An asparagine on the face of a helix, with a methionine beside it and a β-strand nearby, marks this site on an AsnC family transcriptional regulator from Thermoprotei. The binder is a nanobody (VHH). All structures and outcomes here are computed predictions rather than measurements, and only experiments could confirm them.

Target sequence: MVEMSVDESASLDDIDKKLLLILQQDAKTPYTKISEEIGISEATVHLRIKRLLKIGVIRGFRAIVDPEKIGLTVKAFLGLKATPGRDKSIEEELKKIPCIYEIHWTTGRYNLLLKIITRDVKDLVAVMNKIGGIPGVNEIEVLSVLKTVKEDTRMNIPAED

Starting nanobody: QVKLQESGGGLVQPGESLTLSCAVSVRGLPIFPMGWYRQAPGKQREMVASITDSGITFYLDSVKGRFTVSRDNTKNTVKLQMNSLKPEDTAIYYCNAQLQRGTTFTFYWGQGTQVTVSS

Numbering runs sequentially along each chain and follows no antibody scheme. The target's helix carries Met128, Asn129, Gly132 and Gly133, while its strand, Asn138 to Val142, pairs with the backbone of the nanobody's CDR3. Each mutant is built on and compared with the template, the best design so far. All swaps are in the nanobody.

What does F105K do, given that Phe105 in CDR3 rests on the target's Met128 and Val142 and shares a backbone hydrogen bond with Ile140? The swap is expected to hurt. No reliable bound pose emerges, so the lysine's contacts are unknown, but a flexible, charged side chain is probably a poor substitute for a ring on this nonpolar patch.

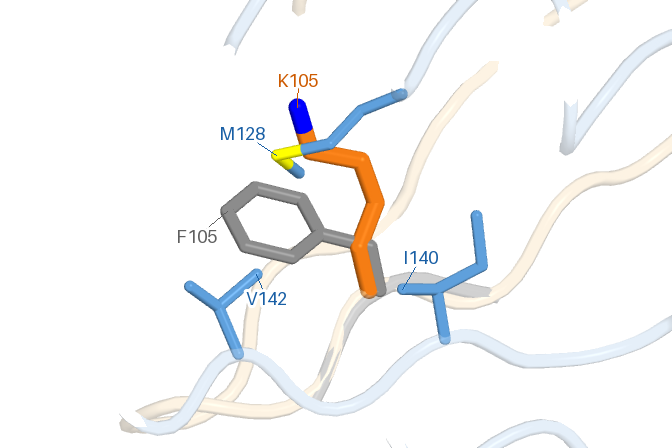
F105K is shown with the old side chain in gray, the new one in orange, and target residues Met128, Ile140 and Val142 in blue. Dashes in these pictures mark polar contacts in a single prediction; the text counts only contacts that most of the models share.

Phe107 in CDR3 lies against the target's Gly132 and Ile140 and makes a backbone hydrogen bond to Asn138, so how does F107P fare? Predicted affinity rises, and this mutant becomes the template. Pro107, which has no backbone NH, gives up the bond but sits against Gly132 and Asn138. Elsewhere, the nanobody's Phe32 now meets target Met128, and its Gln98 bonds to that methionine's backbone. Proline may stiffen the loop in a shape that seats these residues better.

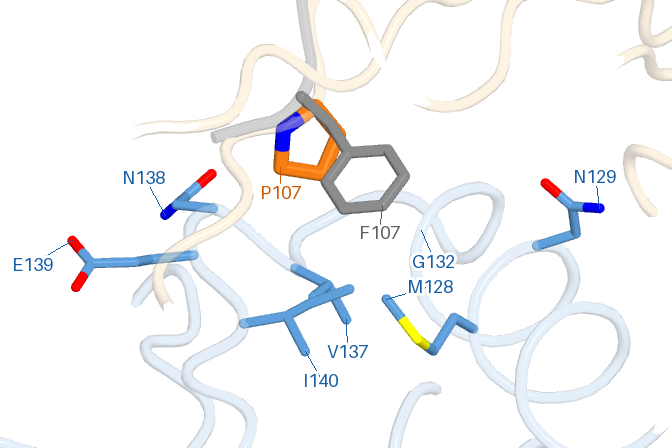
F107P appears with target residues Met128, Asn129, Gly132 and Val137 through Ile140.

What follows from T103H, where Thr103 in CDR3 hydrogen-bonds to the target's Glu141 and pairs with the backbone of Val142? The mutant ranks about level, and the template stays. His103 keeps the backbone pairing but loses the bond to Glu141, which suggests that this bond contributes little.

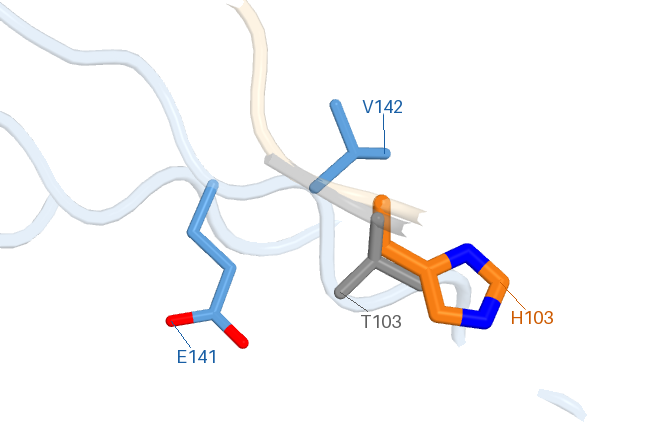
T103H is drawn beside target residues Glu141 and Val142.

How about T103S, at the same threonine bonded to target Glu141 and Val142? Predicted affinity is essentially unchanged, so threonine remains. Ser103 preserves both hydrogen bonds, and the methyl group that it lacks seems dispensable.

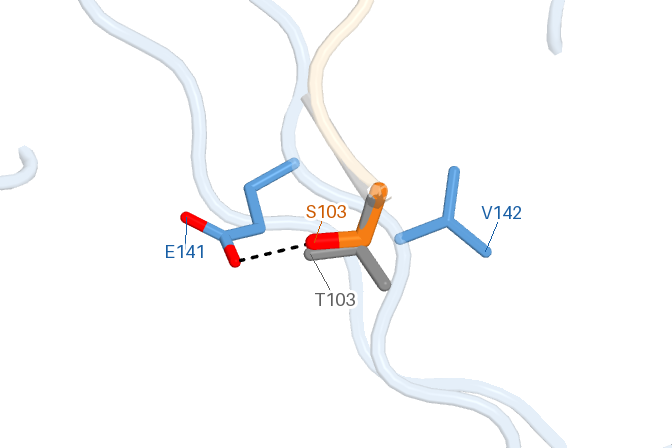
T103S is shown with the target's Glu141 and Val142.

Gln98 in CDR3 hydrogen-bonds to the backbone of target Met128, so what is the effect of Q98K? It is computed to be strongly unfavorable, and the mutant cannot be placed on the target with confidence. Lysine can donate hydrogen bonds too, but its extra length and charge may be hard to accommodate against the helix.

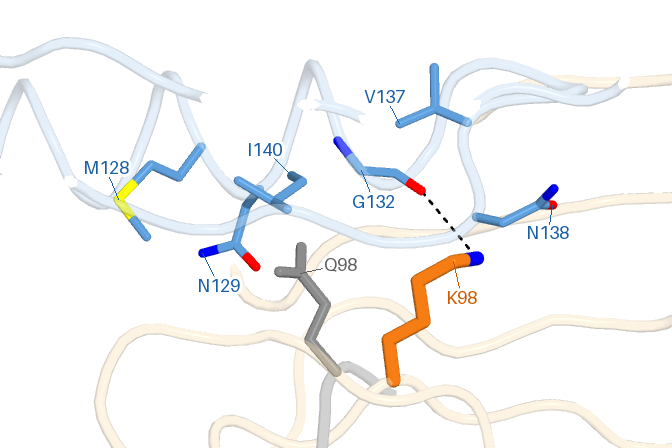
Q98K is seen among target residues Met128, Asn129, Gly132, Val137, Asn138 and Ile140.

What if Q98T puts a short, neutral side chain in place of the glutamine that bonds to target Met128? This mutant ranks lower. Thr98 makes no lasting contact with the target, and the nanobody's Phe32 also loses touch with Met128. Threonine probably cannot span the gap, so polarity alone does not seem to be enough here.

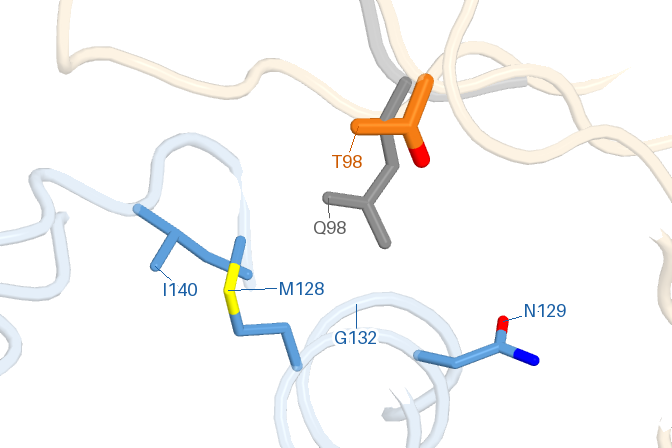
Q98T appears with the target's Met128, Asn129, Gly132 and Ile140.

How does P33F/T104D fare, when Pro33 in CDR1 touches the target's Asn129, and Thr104 in CDR3 leans on its Glu139 and bonds to its Glu141? Predicted affinity falls steeply, with no dependable model of the complex. Aspartate may be repelled by the two glutamates, and phenylalanine may crowd the helix. Because the swaps come together, neither can be blamed alone.

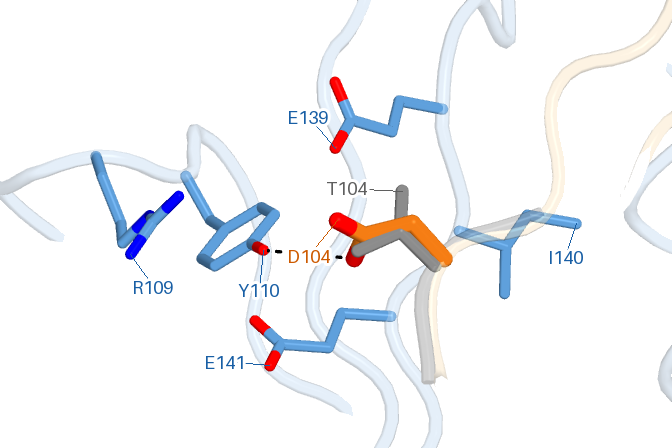
The T104D swap is shown with target residues Arg109, Tyr110 and Glu139 through Glu141.

What about L29I/T104I, which changes Leu29, a CDR1 residue with no stable target contact, along with the threonine beside target Glu139 and Glu141? The pair is expected to enhance affinity, and both swaps enter the template. Ile29 also stays clear of the target, while Ile104 gives up the hydrogen bond and lies against both glutamates. Isoleucine suits a strand and could cover the nonpolar stems of those side chains, but this mutant does not separate the two swaps.

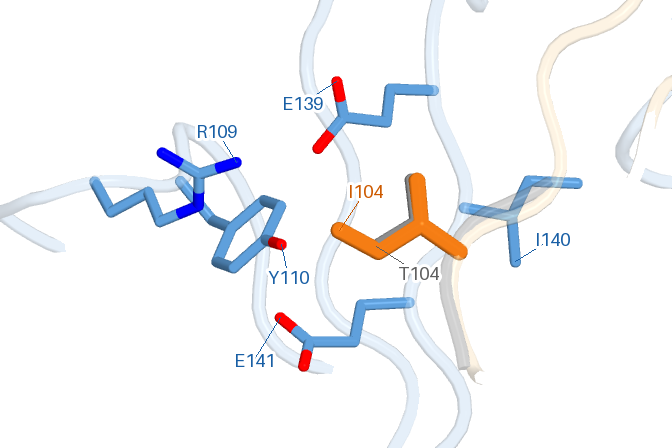
The T104I swap is drawn near the target's Arg109, Tyr110 and Glu139 through Glu141.

With Phe32 in CDR1 against the target's Val125 and Met128, and Phe105 against its Met128 and Val142, what does F32Y/F105W do? It is expected to hurt badly, and no trustworthy pose is found. An added hydroxyl or a larger ring may disturb a close nonpolar fit around the methionine, though either swap or both could be responsible.

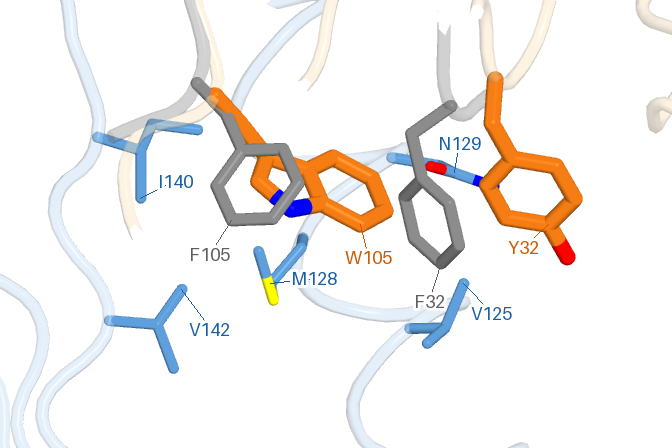
F32Y/F105W appears with target residues Val125, Met128, Asn129, Ile140 and Val142.

Asn96 in CDR3 only grazes the target's Gly132, so what comes of N96A? The swap is computed to be unfavorable. Ala96 has no persistent target contact, although the nanobody's Met47 now reaches target Asn129. These contacts do not readily explain the loss; the asparagine may help shape the base of CDR3.

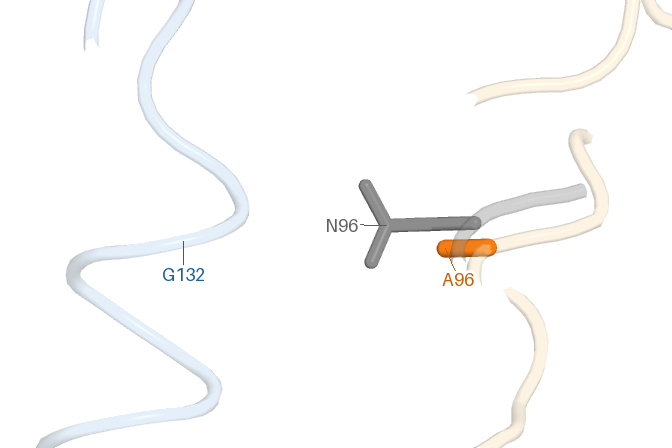
N96A is shown beside target Gly132.

What happens when T103K brings a positive charge to the position that bonds to target Glu141 and the backbone of Val142? The mutant ranks far lower. Lys103 retains the backbone pairing and touches Glu141 without a hydrogen bond, while the nanobody's Pro33 gains contact with target Asn129. Histidine loses the same bond at no apparent cost, so the contacts leave this drop unexplained. A nearby glutamate is no guarantee of a useful salt bridge.

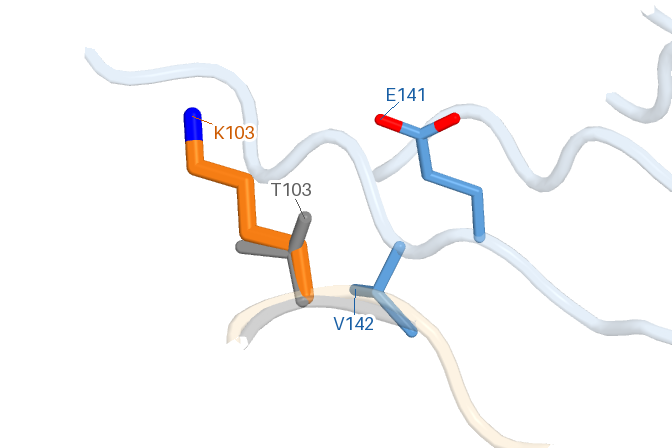
T103K is drawn with target residues Glu141 and Val142.

In the current template Pro33 just brushes the target's Asn129, so how does P33I compare? It is expected to help, and it is carried forward. Ile33 settles against Asn129, and its branched side chain plausibly fills space that proline leaves open.

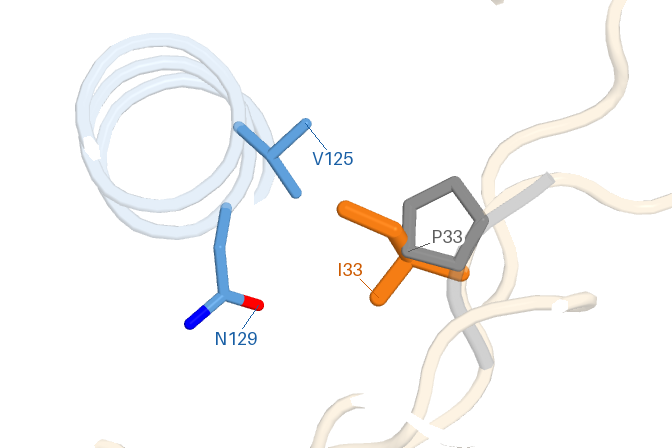
P33I appears next to the target's Val125 and Asn129.

Ser50 in CDR2 hydrogen-bonds to target Asn129, so what does lengthening it with S50Q do? The swap is expected to reduce affinity sharply. Gln50 still bonds to Asn129 and also presses against it, but the nanobody's Asn96 loses a hydrogen bond that it makes in this template to the backbone of target Gly132. The larger residue may nudge the helix out of position.

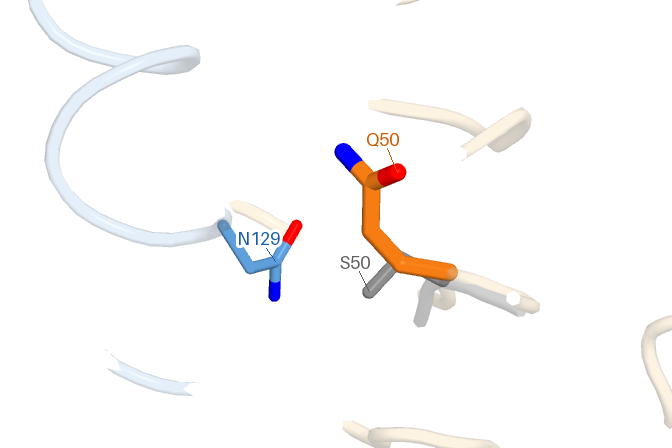
S50Q is shown with target Asn129.

How does Q98E fare, keeping the shape of the glutamine bonded to target Met128 but turning its amide into an acid? Predicted affinity falls a long way. Glu98 only skims the target's Met128, Asn129, Gly132 and Ile140. The nanobody's Asn96 loses its bond to Gly132, though its Phe58 picks up target Lys122. A charged carboxylate cannot donate a hydrogen bond to a backbone carbonyl, and together with the lysine and threonine mutants, this points to a need for a neutral donor of glutamine's length.

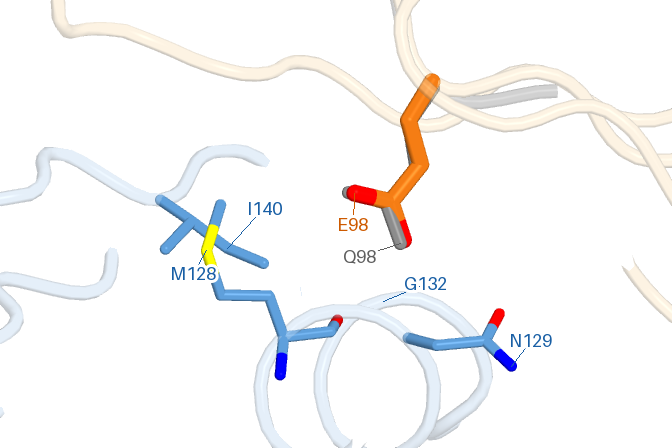
Q98E is seen among target residues Met128, Asn129, Gly132 and Ile140.

What is the effect of F58L, where Phe58 in CDR2 covers the target's Val125, Ala126 and Asn129? The mutant ranks lower than the template. Leu58 holds on to Ala126 and Asn129 but no longer reaches Val125, so the likely cost is reduced nonpolar coverage of the helix.

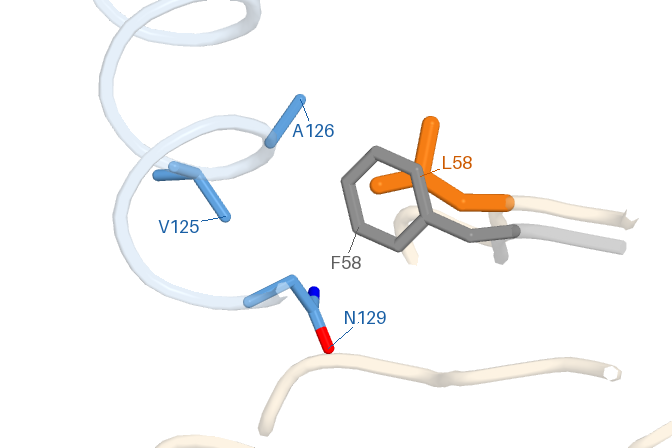
F58L is drawn with the target's Val125, Ala126 and Asn129.

Thr57 in CDR2 has no regular contact with the target, so what does T57E bring? It is computed to be roughly neutral and is not adopted. Glu57 finds no target partner either. The bond between the nanobody's Thr103 and target Glu141 disappears, another hint that it matters little.

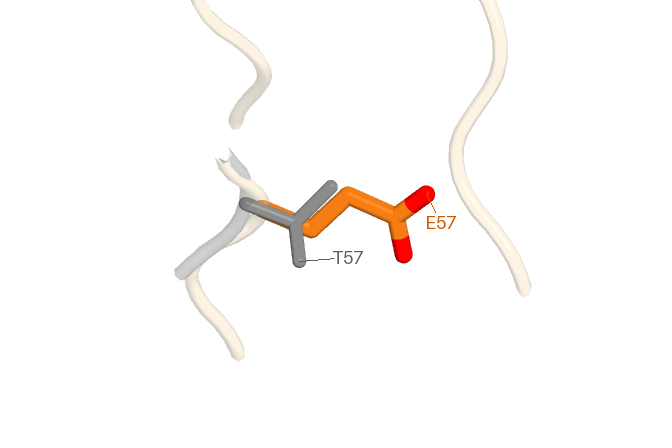
T57E is shown with no target residue near enough to draw.

How does I104T/T106S compare, when Ile104 lies against the target's Glu139 and Glu141, and Thr106, also in CDR3, lightly touches its Asn138? Predicted affinity holds about steady, and the template is retained. Thr104 still meets Glu139 and regains the hydrogen bond to Glu141, while Ser106 brushes Asn138 and Glu139. Position 104 seems to accept either β-branched residue, which cautions against crediting the earlier gain to Ile104 alone, although the serine could mask a difference.

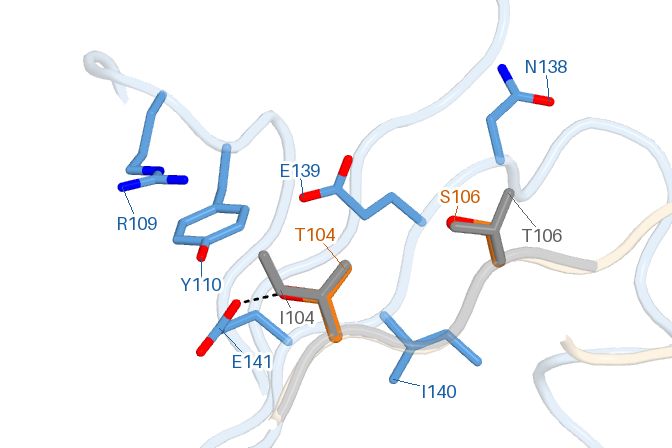
I104T/T106S appears with target residues Arg109, Tyr110 and Asn138 through Glu141.

What does I33H do to the CDR1 position where isoleucine rests on target Asn129? It is computed to be highly unfavorable. His33 still touches Asn129, so the contacts alone do not account for the result. A flat, polar ring may fit this space less well than an aliphatic side chain does.

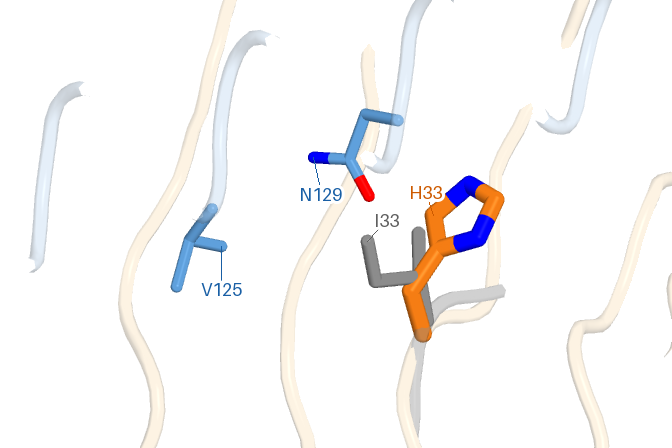
I33H is drawn beside the target's Val125 and Asn129.

The best design overall carries L29I/P33I/T104I/F107P. It ranks far higher than the starting nanobody, and its interface is predicted with confidence.

Final nanobody: QVKLQESGGGLVQPGESLTLSCAVSVRGIPIFIMGWYRQAPGKQREMVASITDSGITFYLDSVKGRFTVSRDNTKNTVKLQMNSLKPEDTAIYYCNAQLQRGTIFTPYWGQGTQVTVSS

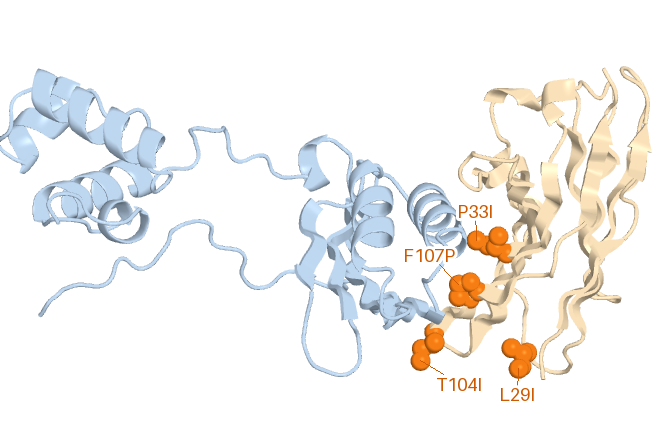
The whole final complex is shown with the target in pale blue, the nanobody in pale orange, and the side chains that differ from the start as orange spheres.

Along the target's helix, the predictions favor closely fitted nonpolar side chains. The nanobody's Phe32 and Phe105 flank target Met128, its Phe58 spans target Val125, Ala126 and Asn129, and its Ile33 rests on that asparagine. At the edges, the nanobody's Ile56 meets target Lys122, and its Tyr37 and Trp109 cover target Gly133. Neutral polar residues of suitable length supply the hydrogen bonds: the nanobody's Ser50 bonds to target Asn129, while its Gln98, Tyr37 and Asn96 reach the target backbone at Met128, Asn129 and Gly132, respectively.

Along the target's strand, the predictions favor backbone pairing through nanobody positions 103 and 105, with threonine, serine or histidine at 103, isoleucine or threonine at 104, and proline at 107. They argue against a charge at 98, lysine at 103 or 105, smaller residues at 58, 96 or 98, glutamine at 50 and histidine at 33. Aspartate at 104 and bulkier rings at 32, 33 or 105 also look risky, though that evidence comes only from paired swaps.